Student: The target is lysozyme from Drosophilinae, and the binder is a nanobody, numbered sequentially along the chain shown.
Target sequence: MFRLLVNLASLWLLLNCISSYEVANKPVTEDCLDCLCETMSGCNSSAICVNGACGIFRITWGYWVQAGQLTLSKDTALSDDAFTNCVNDPYCAANTVQNYMYKHGQDCNNDEVIDCLDFGALHKLGNLKCRDELPYIFQKVFQRCLKAKQRQAEETVTKLIEETST
Starting nanobody: EVQLQESGGGLVQAGGSLRLSCAASGRTSSIKVMGWFRQAPGKEREFVAEIRIKGGETYYADSVKGRFTISRDNAKNTVYLQMNSLKPEDTAVYYCAASTSYFGPFDYWGQGTQVTVSS

Predicted complex (target, then binder):
Amino acid sequence: MFRLLVNLASLWLLLNCISSYEVANKPVTEDCLDCLCETMSGCNSSAICVNGACGIFRITWGYWVQAGQLTLSKDTALSDDAFTNCVNDPYCAANTVQNYMYKHGQDCNNDEVIDCLDFGALHKLGNLKCRDELPYIFQKVFQRCLKAKQRQAEETVTKLIEETST
Amino acid sequence: EVQLQESGGGLVQAGGSLRLSCAASGRTSSIKVMGWFRQAPGKEREFVAEIRIKGGETYYADSVKGRFTISRDNAKNTVYLQMNSLKPEDTAVYYCAASTSYFGPFDYWGQGTQVTVSS
């Protein structure tokens, strides 16, 4: 009995760790989130609702519904302002983006990888049209941001190598 | 390269107040978020508060909401933590932190300042 209880508790912890390990919950990297908000709004926290799109990610009501209707802790999905309160909050909005990309993530550019380029297309064009051509300005700003993030990461690695090579 | 320097820590009686300061220097134009963390002996470092440099939005841990206020000096690359209604459980080393990313980790840390709240 004692050994069996320990084994069941260990299995329960492993199962919970496996189900709590949700690569699918947050498929979007922090650098990708930065570039999404930079491209959509300049990551401007004071951006409010314009033409039905709200917050630093310019999230619409339909997008929010498809992402599972996340709310701030003070709201429920039935609260009158649940949508706007969530998507105007940068962290609730970022989690809404994460859930959207978890549910609808797909290879939009036909390169056999699901990554930030696909998340950009999904975010801008929606899950049904993400294979369509991105608007030129969106693509230019988005890819420039991603390139700057990659250059910054490469500079960090170079500095670490130089410091360890002395 | 961002350097952070905390000041304002010390000993205070329960119910008292302290104001911490964090001065940023170096490549400060790249900073997107600044914040405060704390670490009590034998505990993991925990989030206290943050402020977004663009827009000025603030966020707090539940344990400090209504008692602590993070703010920023408009001109000085300095953030403050006003700590009111202090409790013995607020005793910790307080660290200033900065990020060059809106959603990324805090990469820059101060050396920490001790806050001790006596009963």
């Amino acid at each position: 009995m004692f050994r069996l209880l320990v084994n069941l508790a260990s299995l329960w912890l492993l199962l919970n760790c496996i189900s709590s390990y949700e690569v699918a919950n947050k498929p979007v990297t922090e650098d990708c989130l930065d570039c999404l908000c930079e491209t959509m709004s300049g990551c401007n926290s004071s951006a409010i609702c314009v033409n039905g799109a709200c917050g630093i990610f310019r999230i619409t009501w339909g997008y929010w519904v498809q992402a599972g209707q996340l709310t701030l802790s003070k709201d429920t999905a039935l609260s009158d302002d649940a949508f706007t309160n969530c998507v105007n909050d940068p962290y609730c909005a970022a989690n809404t983006v994460q859930n959207y990309m978890y549910k609808h993530g797909q290879d939009c550019n036909n390169d056999e990888v699901i990554d930030c380029l696909d998340f950009g297309a999904l975010h801008k064009l929606g899950n049904l049209k993400c294979r369509d051509e991105l608007p030129y300005i969106f693509q230019k700003v988005f890819q420039r941001c991603l390139k700057a993030k990659q250059r910054q990461a490469e500079e960090t690695v170079t500095k670490l190598i130089e410091e360890t090579s002395t | 390269e961002v350097q952070l320097q905390e000041s304002g820590g010390g000993l205070v009686q329960a119910g008292g107040s302290l104001r911490l300061s964090c001065a940023a220097s170096g490549r400060t134009s790249s900073i997107k978020v600044m914040g405060w963390f704390r670490q009590a002996p034998g505990k993991e470092r925990e989030f206290v508060a943050e402020i977004r440099i663009k827009g000025g939005e603030t966020y707090y841990a539940d344990s400090v909401k209504g008692r602590f206020t993070i703010s920023r000096d408009n001109a000085k690359n300095t953030v403050y933590l006003q700590m009111n209604s202090l409790k013995p459980e607020d005793t910790a080393v307080y660290y200033c932190a900065a990020s060059t990313s809106y959603f990324g980790p805090f990469d820059y840390w101060g050396q920490g300042t001790q806050v001790t709240v006596s009963s």
Structures and binding verdicts alike are computed here, not measured at the bench. The first round is Y102L, in CDR3. How does it fare?

Tutor: It comes out behind the starting design in the prediction, so the start remains the incumbent. The binder's Tyr102 lies against the target's Asp34, Cys37 and Cys43, and its backbone hydrogen-bonds to Asp34. With Leu102 the model no longer places this contact with confidence. Leucine is greasy but has no aromatic ring, and losing that flat surface may be part of the cost.

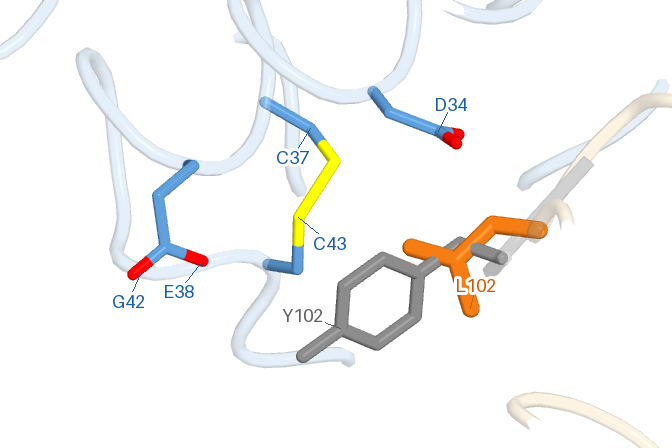
Y102L, with the old side chain in gray, the new one in orange and target residues Asp34, Cys37, Glu38, Gly42 and Cys43 in blue. In every panel, a dashed line is a polar contact in that particular model; some don't hold up in repeat predictions, and the text doesn't count them.

Student: Next is Y59F, at the end of CDR2. It removes a single hydroxyl. What happens?

Tutor: The mutation is predicted to be highly damaging, and the incumbent stays. Tyr59 rests on the target's Pro90 and Tyr91 in the starting model, while Phe59 has no reliable placement. Phenylalanine keeps the ring, so the hydroxyl seems to matter. Yet the starting model shows no hydrogen bond from it, so the contacts don't explain so large a drop.

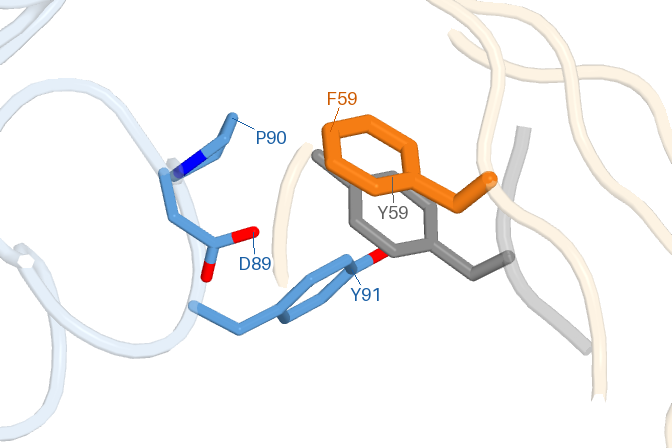
Y59F beside target residues Asp89, Pro90 and Tyr91.

Student: Round three changes two neighbors in CDR3 together, Y102H + F103Y. Is the pair tolerated?

Tutor: No, it is far inferior by the score, and the incumbent is unchanged. Phe103 has the broadest contact in the starting interface, touching the target's Leu33, Asp34, Ile56, Phe57, Pro90, Tyr91 and Ala94, with a backbone hydrogen bond to Asp34. Neither new side chain is placed confidently. Tyr103 would bring a polar hydroxyl among largely greasy neighbors, which may hurt, but the round can't separate its effect from that of His102.

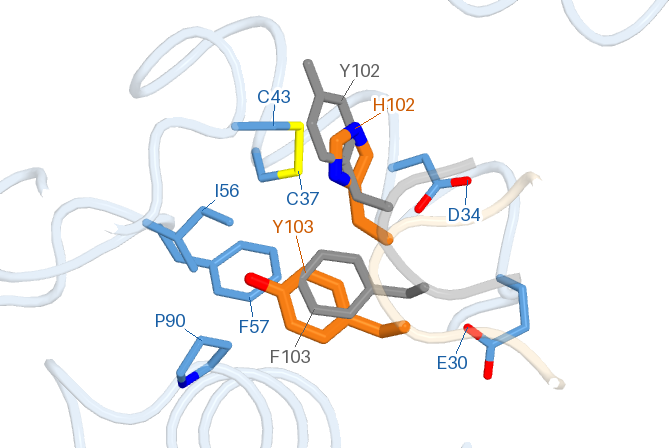
Y102H + F103Y beside target residues Glu30, Asp34, Cys37, Cys43, Ile56, Phe57 and Pro90.

Student: What about K54R in CDR2, which swaps one positive charge for another?

Tutor: This one is computed to be favorable and becomes the incumbent. Lys54 hydrogen-bonds to the backbone of the target's Gly42, lies against Asn44, and makes a backbone hydrogen bond to Ser45. Arg54 keeps all of that and also presses on Gly42. Nearby, Arg52 now touches Ser45 and Glu57 gains a backbone hydrogen bond to it, while Ser101 loses its hydrogen bond to Asp34. Arginine's larger side chain, with the charge kept, probably helps it cover more of this surface.

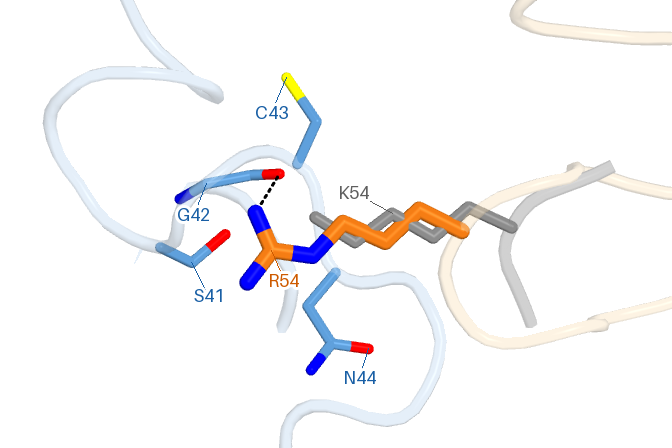
K54R beside target residues Ser41, Gly42, Cys43 and Asn44.

Student: With Arg54 carried forward, the next round is G55F + E57L, also in CDR2. Do larger, greasier side chains suit that stretch?

Tutor: They are predicted to be very damaging together, so the incumbent holds. Gly55 only skims the target's Asn44, Ser45 and Ser46, and Glu57 touches Ser45 while its backbone hydrogen-bonds there. Neither replacement gets a trustworthy position. Bulky, nonpolar groups are likely a poor match for this polar patch, though the round doesn't say which one does more harm.

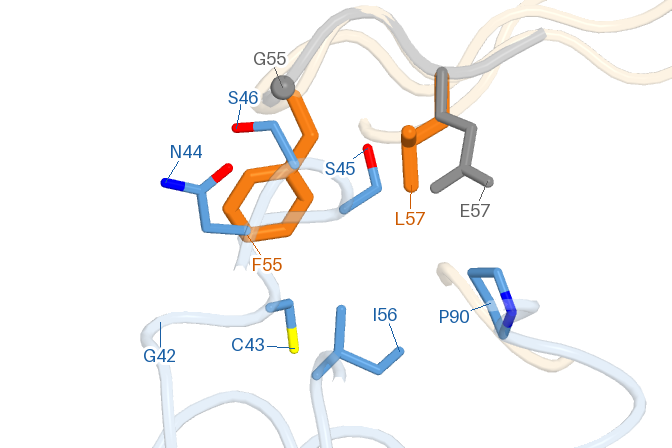
G55F + E57L, laid onto the earlier design's pose, beside target residues Gly42, Cys43, Asn44, Ser45, Ser46, Ile56 and Pro90.

Student: Then R54Y + G56L. Can an aromatic ring stand in for the arginine?

Tutor: The double mutant is expected to be a much weaker binder, and the incumbent stays. Arg54 holds the backbone of the target's Gly42 and lies along Asn44, while Gly56 just grazes Ser45. In the variant, neither position is modelled with confidence. Tyrosine has no positive charge and a shorter polar reach, a plausible reason for part of the loss. Leu56 may contribute too.

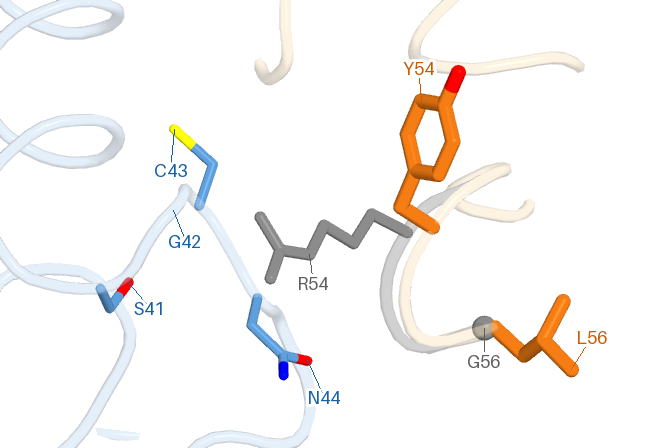
R54Y + G56L, laid onto the earlier design's pose, beside target residues Ser41, Gly42, Cys43 and Asn44.

Student: Now R54K + E57T, which returns position 54 to lysine and puts a small polar residue at 57.

Tutor: The pair comes out ahead in the prediction and is carried forward. Lys54 keeps its side-chain bond to the backbone of the target's Gly42, and its own backbone gains a second hydrogen bond with Ser45. Thr57 keeps Glu57's backbone bond to Ser45, and its side chain adds hydrogen bonds to that same serine. Tyr59 now hydrogen-bonds to Asp89 but leaves Pro90, and Phe103 gives up Ile56. A small hydroxyl side chain seems well matched to Ser45, although the gain belongs to the pair.

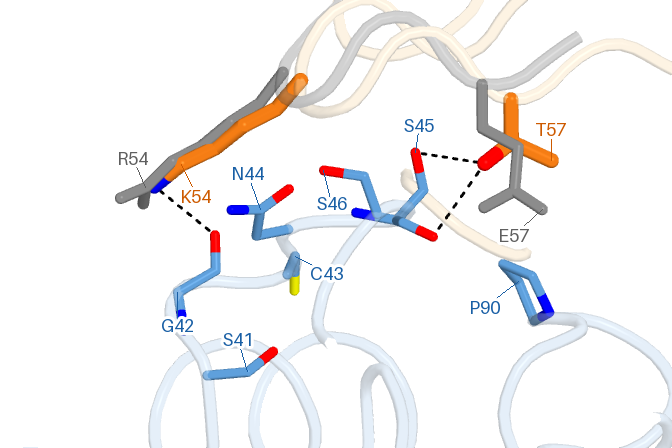
R54K + E57T beside target residues Ser41, Gly42, Cys43, Asn44, Ser45, Ser46 and Pro90.

Student: Back to CDR3 with Y102V + P105A. How do they do?

Tutor: They are computed to be unfavorable, and the incumbent remains. Val102 still touches the target's Asp34, Cys37 and Cys43 and keeps the backbone hydrogen bond to Asp34. What disappears is the hydrogen bond from Tyr102 to Glu38. Position 105 brushes Glu30 before and after. The smaller, nonaromatic valine is the likelier culprit, but P105A was not tested alone.

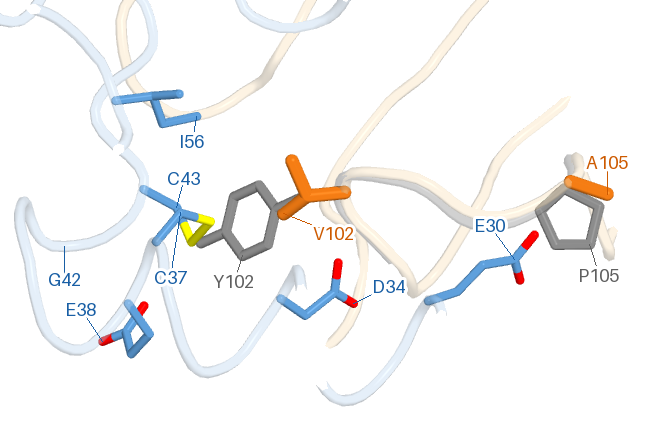
Y102V + P105A beside target residues Glu30, Asp34, Cys37, Glu38, Gly42, Cys43 and Ile56.

Student: The next round has three mutations, R52Q + Y59V + S101V. What does the model make of them?

Tutor: The triple is far inferior by the score, so nothing changes in the incumbent. Arg52 touches the target's Ser45 and Pro90 and hydrogen-bonds to Tyr91. Tyr59 bonds to Asp89 and lies against Asp89 and Tyr91, while Ser101 merely grazes Asp34. All three replacements lack a dependable placement. Valine at 59 can't make a side-chain hydrogen bond to Asp89, which may account for some of the loss.

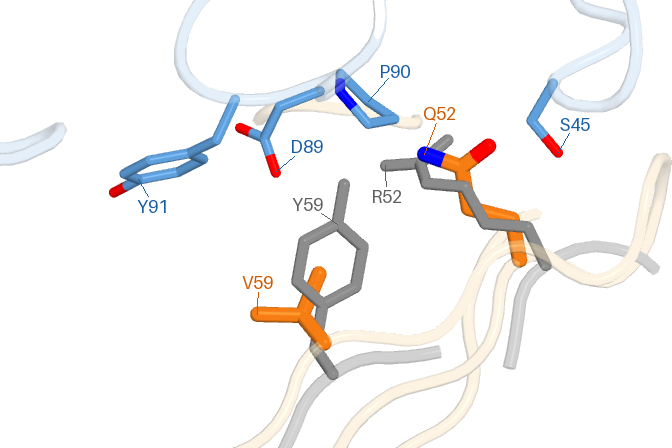
R52Q + Y59V beside target residues Ser45, Asp89, Pro90 and Tyr91.

Student: What if position 52 becomes aromatic instead, in R52W + K54R?

Tutor: That pair is expected to be a stronger binder, and it becomes the incumbent. Trp52 keeps the target's Ser45 and Pro90 and the hydrogen bond to Tyr91, and now also lies against Tyr91 and Ile56. Arg54 retains every contact Lys54 had. Phe103 gains Glu30 and regains Ile56 but leaves Pro90, and Tyr102 leaves Cys37. Tryptophan's broad aromatic surface probably suits Tyr91, Pro90 and Ile56, though the two mutations share the credit.

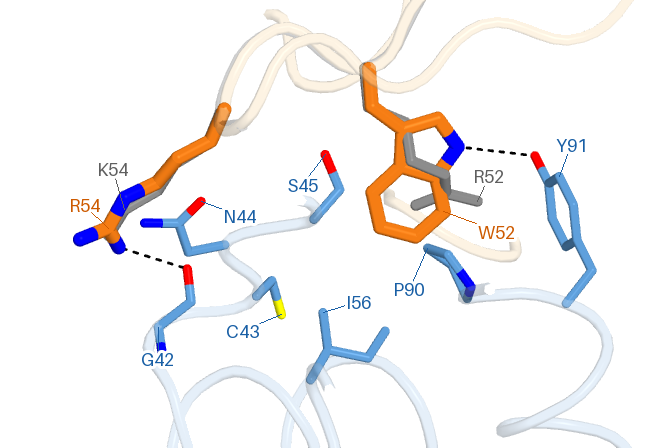
R52W + K54R beside target residues Gly42, Cys43, Asn44, Ser45, Ile56, Pro90 and Tyr91.

Student: A single change follows, G56K in CDR2. Does another positive charge pay off here?

Tutor: It is predicted to be damaging, and the incumbent is kept. Gly56 makes a backbone hydrogen bond to the target's Ser45. Lys56 only brushes that serine, and the whole binding pose shifts. The added bulk may be what disturbs the fit.

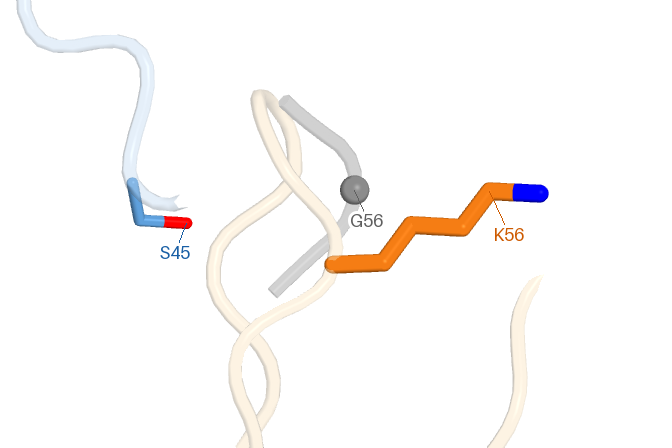
G56K beside target residue Ser45.

Student: Then E50P + Y102F + G104D, spanning CDR2 and CDR3?

Tutor: Together they fall far behind the incumbent in the prediction and are dropped. Glu50 hydrogen-bonds to the target's Tyr91 and lies against it. Tyr102 sits on Asp34 and Cys43, and Gly104 skims Glu30. None of the new residues is positioned reliably. Proline has no side-chain group to replace glutamate's hydrogen bond, a likely contributor, but three changes at once leave the blame shared.

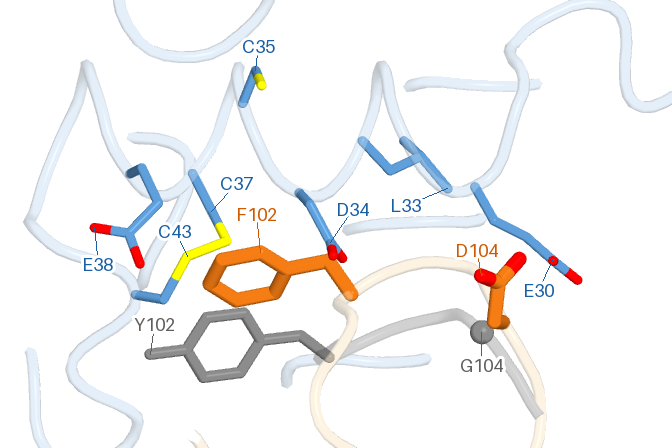
Y102F + G104D, laid onto the earlier design's pose, beside target residues Glu30, Leu33, Asp34, Cys35, Cys37, Glu38 and Cys43.

Student: K32F + Y102V + F103M is next, touching CDR1 as well. Is there a gain?

Tutor: No, the trio is inferior by the score, and the incumbent stands. Phe32 finds the target's Cys43, Val102 adds Leu33 and Cys37, Arg54 forms a salt bridge with Glu38, and Ser101 bonds to Asp34. Against that, Met103 loses Glu30, Ile56, Phe57 and the backbone bond to Asp34, picking up only Pro90. The pose shifts, Trp52 drops its hydrogen bond to Tyr91, and Arg54 leaves Gly42 and Asn44. Methionine lacks phenylalanine's ring, which may weaken the central contact.

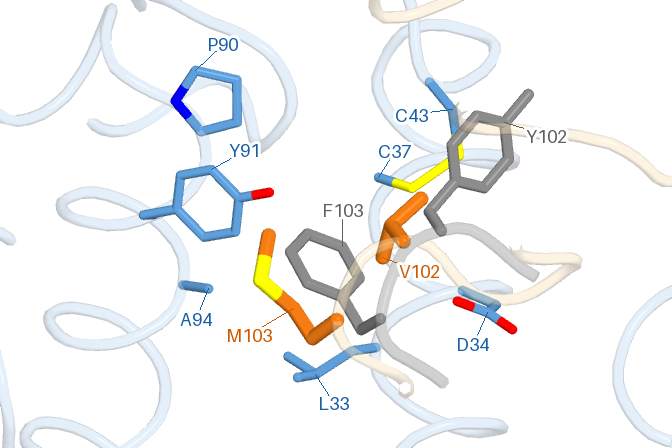
Y102V + F103M beside target residues Leu33, Asp34, Cys37, Cys43, Pro90, Tyr91 and Ala94.

Student: What about I31T + Y102F, one mutation in CDR1 and one in CDR3?

Tutor: The pair is predicted to be tolerated, scoring about level with the incumbent, which is not replaced. Position 31 has no lasting contact with the target either way. Phe102 keeps Tyr102's contacts with Asp34 and Cys43, including the backbone bond to Asp34. Arg54 trades its contacts with Gly42 and Asn44 for a salt bridge with Glu38. Keeping the ring at 102 may be why so little changes.

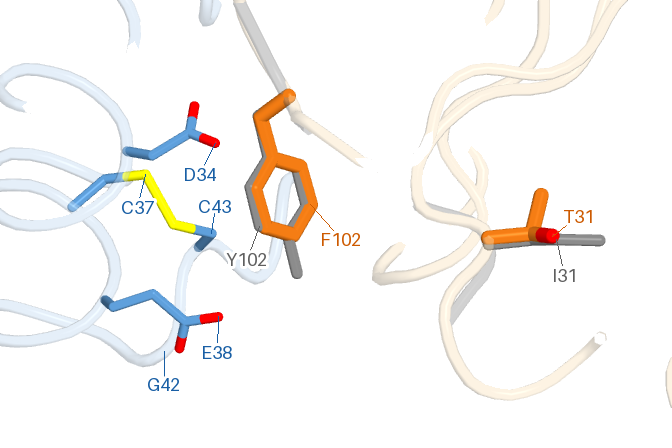
I31T + Y102F beside target residues Asp34, Cys37, Glu38, Gly42 and Cys43.

Student: The following round repeats those two and adds a third, I31T + V33N + Y102F. What does Asn33 do?

Tutor: The triple is computed to be favorable and takes over as the incumbent. Since the same pair without V33N only drew level, the comparison points to Asn33 as the source of the gain, at least in this setting. Val33 had no steady contact, whereas Asn33 grazes the target's Tyr91. Phe102 also reaches Glu38, and Arg54 makes the same trade as before. Such a light touch doesn't fully explain the improvement.

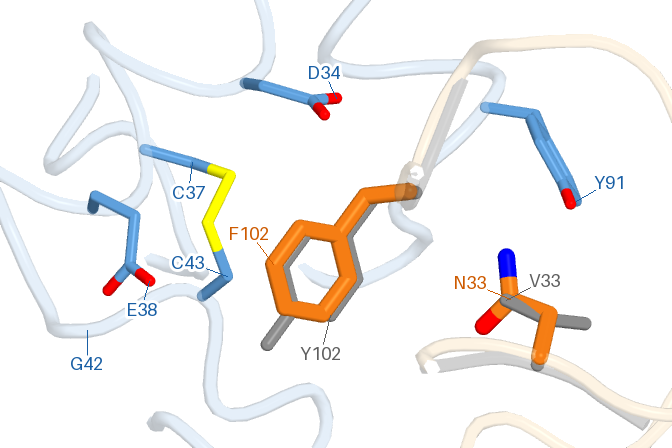
V33N + Y102F beside target residues Asp34, Cys37, Glu38, Gly42, Cys43 and Tyr91.

Student: Now R27K + G56Y. Could a tyrosine work at 56?

Tutor: The pair is expected to be a weaker binder, so the incumbent stays. Position 27 has no steady contact before or after, and position 56 just grazes the target's Ser45 in both models. The pose shifts, but the listed contacts don't show why the prediction worsens.

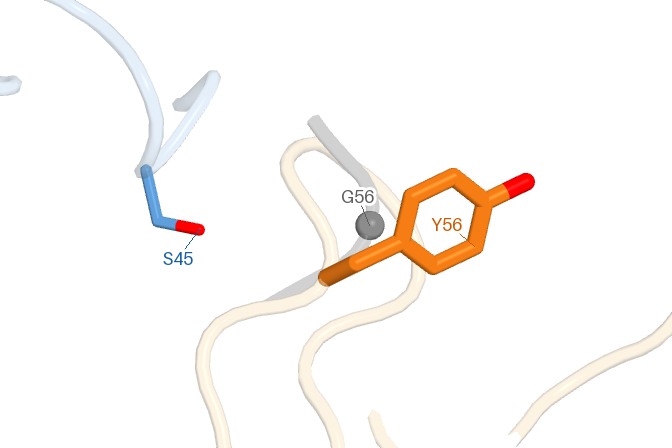
G56Y beside target residue Ser45.

Student: And N33T + Y59E + S101G?

Tutor: This triple is predicted to be severely damaging, and the incumbent is retained. Tyr59 had hydrogen-bonded to the target's Asp89; Glu59 instead puts a second negative charge near it, and repulsion is a likely part of the problem. Thr33 still grazes Tyr91, and Gly101 swaps light touches on Asp34 and Lys149 for one on Glu30. Elsewhere, Trp52 loses its bond to Tyr91 and Phe102 loses Asp34, despite new contacts with Leu33 and Cys37 and a backbone bond from Gly55 to Ser46.

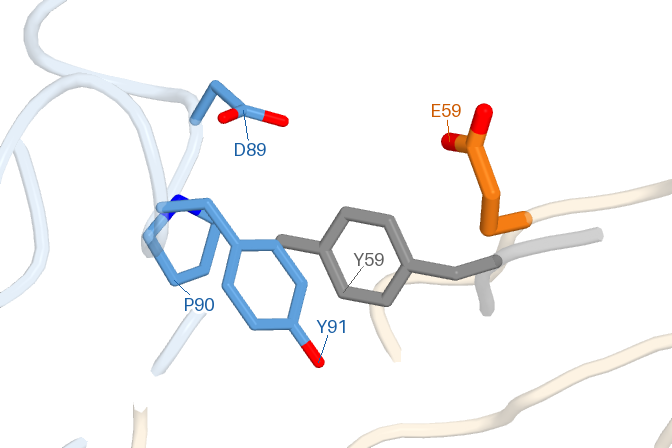
Y59E beside target residues Asp89, Pro90 and Tyr91.

Student: That was the last round. Which design is the overall best?

Tutor: It is the one from the I31T + V33N + Y102F round. Against the start it carries I31T + V33N + R52W + K54R + E57T + Y102F, and it is predicted to be far superior, with a confidently modelled interface.
Final nanobody: EVQLQESGGGLVQAGGSLRLSCAASGRTSSTKNMGWFRQAPGKEREFVAEIWIRGGTTYYADSVKGRFTISRDNAKNTVYLQMNSLKPEDTAVYYCAASTSFFGPFDYWGQGTQVTVSS

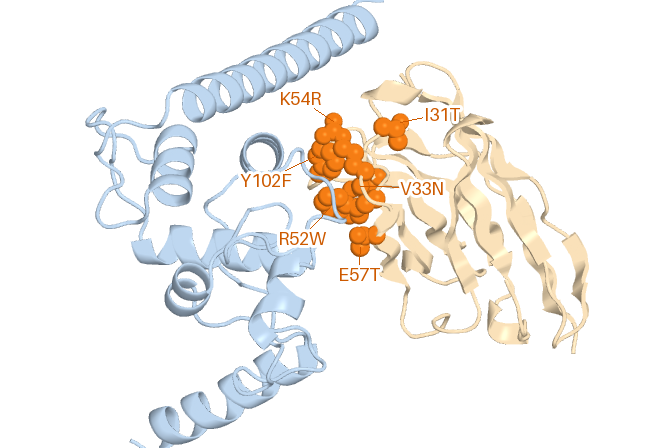
The whole final complex, with the target in pale blue, the binder in pale orange and the side chains that differ from the start as orange spheres.

Student: So what does this target want from a binder?

Tutor: The predictions favor a phenylalanine at 103, set among the target's Leu33, Ile56, Phe57, Tyr91 and Ala94. Tyrosine and methionine there appeared only in losing combinations. Position 102 favors an aromatic ring near Asp34 and Cys43: tyrosine and phenylalanine can both serve, leucine alone is worse, and valine lost in both combinations that carried it.

In CDR2, position 54 calls for a long, positively charged side chain that can reach Gly42's backbone or Glu38. Arginine and lysine each appear in improved designs. Threonine at 57 suits Ser45, and tryptophan at 52 suits Tyr91, Pro90 and Ile56, though both arrived alongside a change at 54. Tyr59 is worth keeping, since even the loss of its hydroxyl is predicted to be costly, and an acid there would face Asp89. Glu50 bonds to Tyr91, and its one replacement, proline, came in a losing trio. Asn33 seems helpful beside Tyr91.

What to avoid is bulk at Gly56, where lysine alone is unfavorable and leucine and tyrosine lost in company. Gly55 probably deserves the same caution, on the thinner evidence of one double mutant.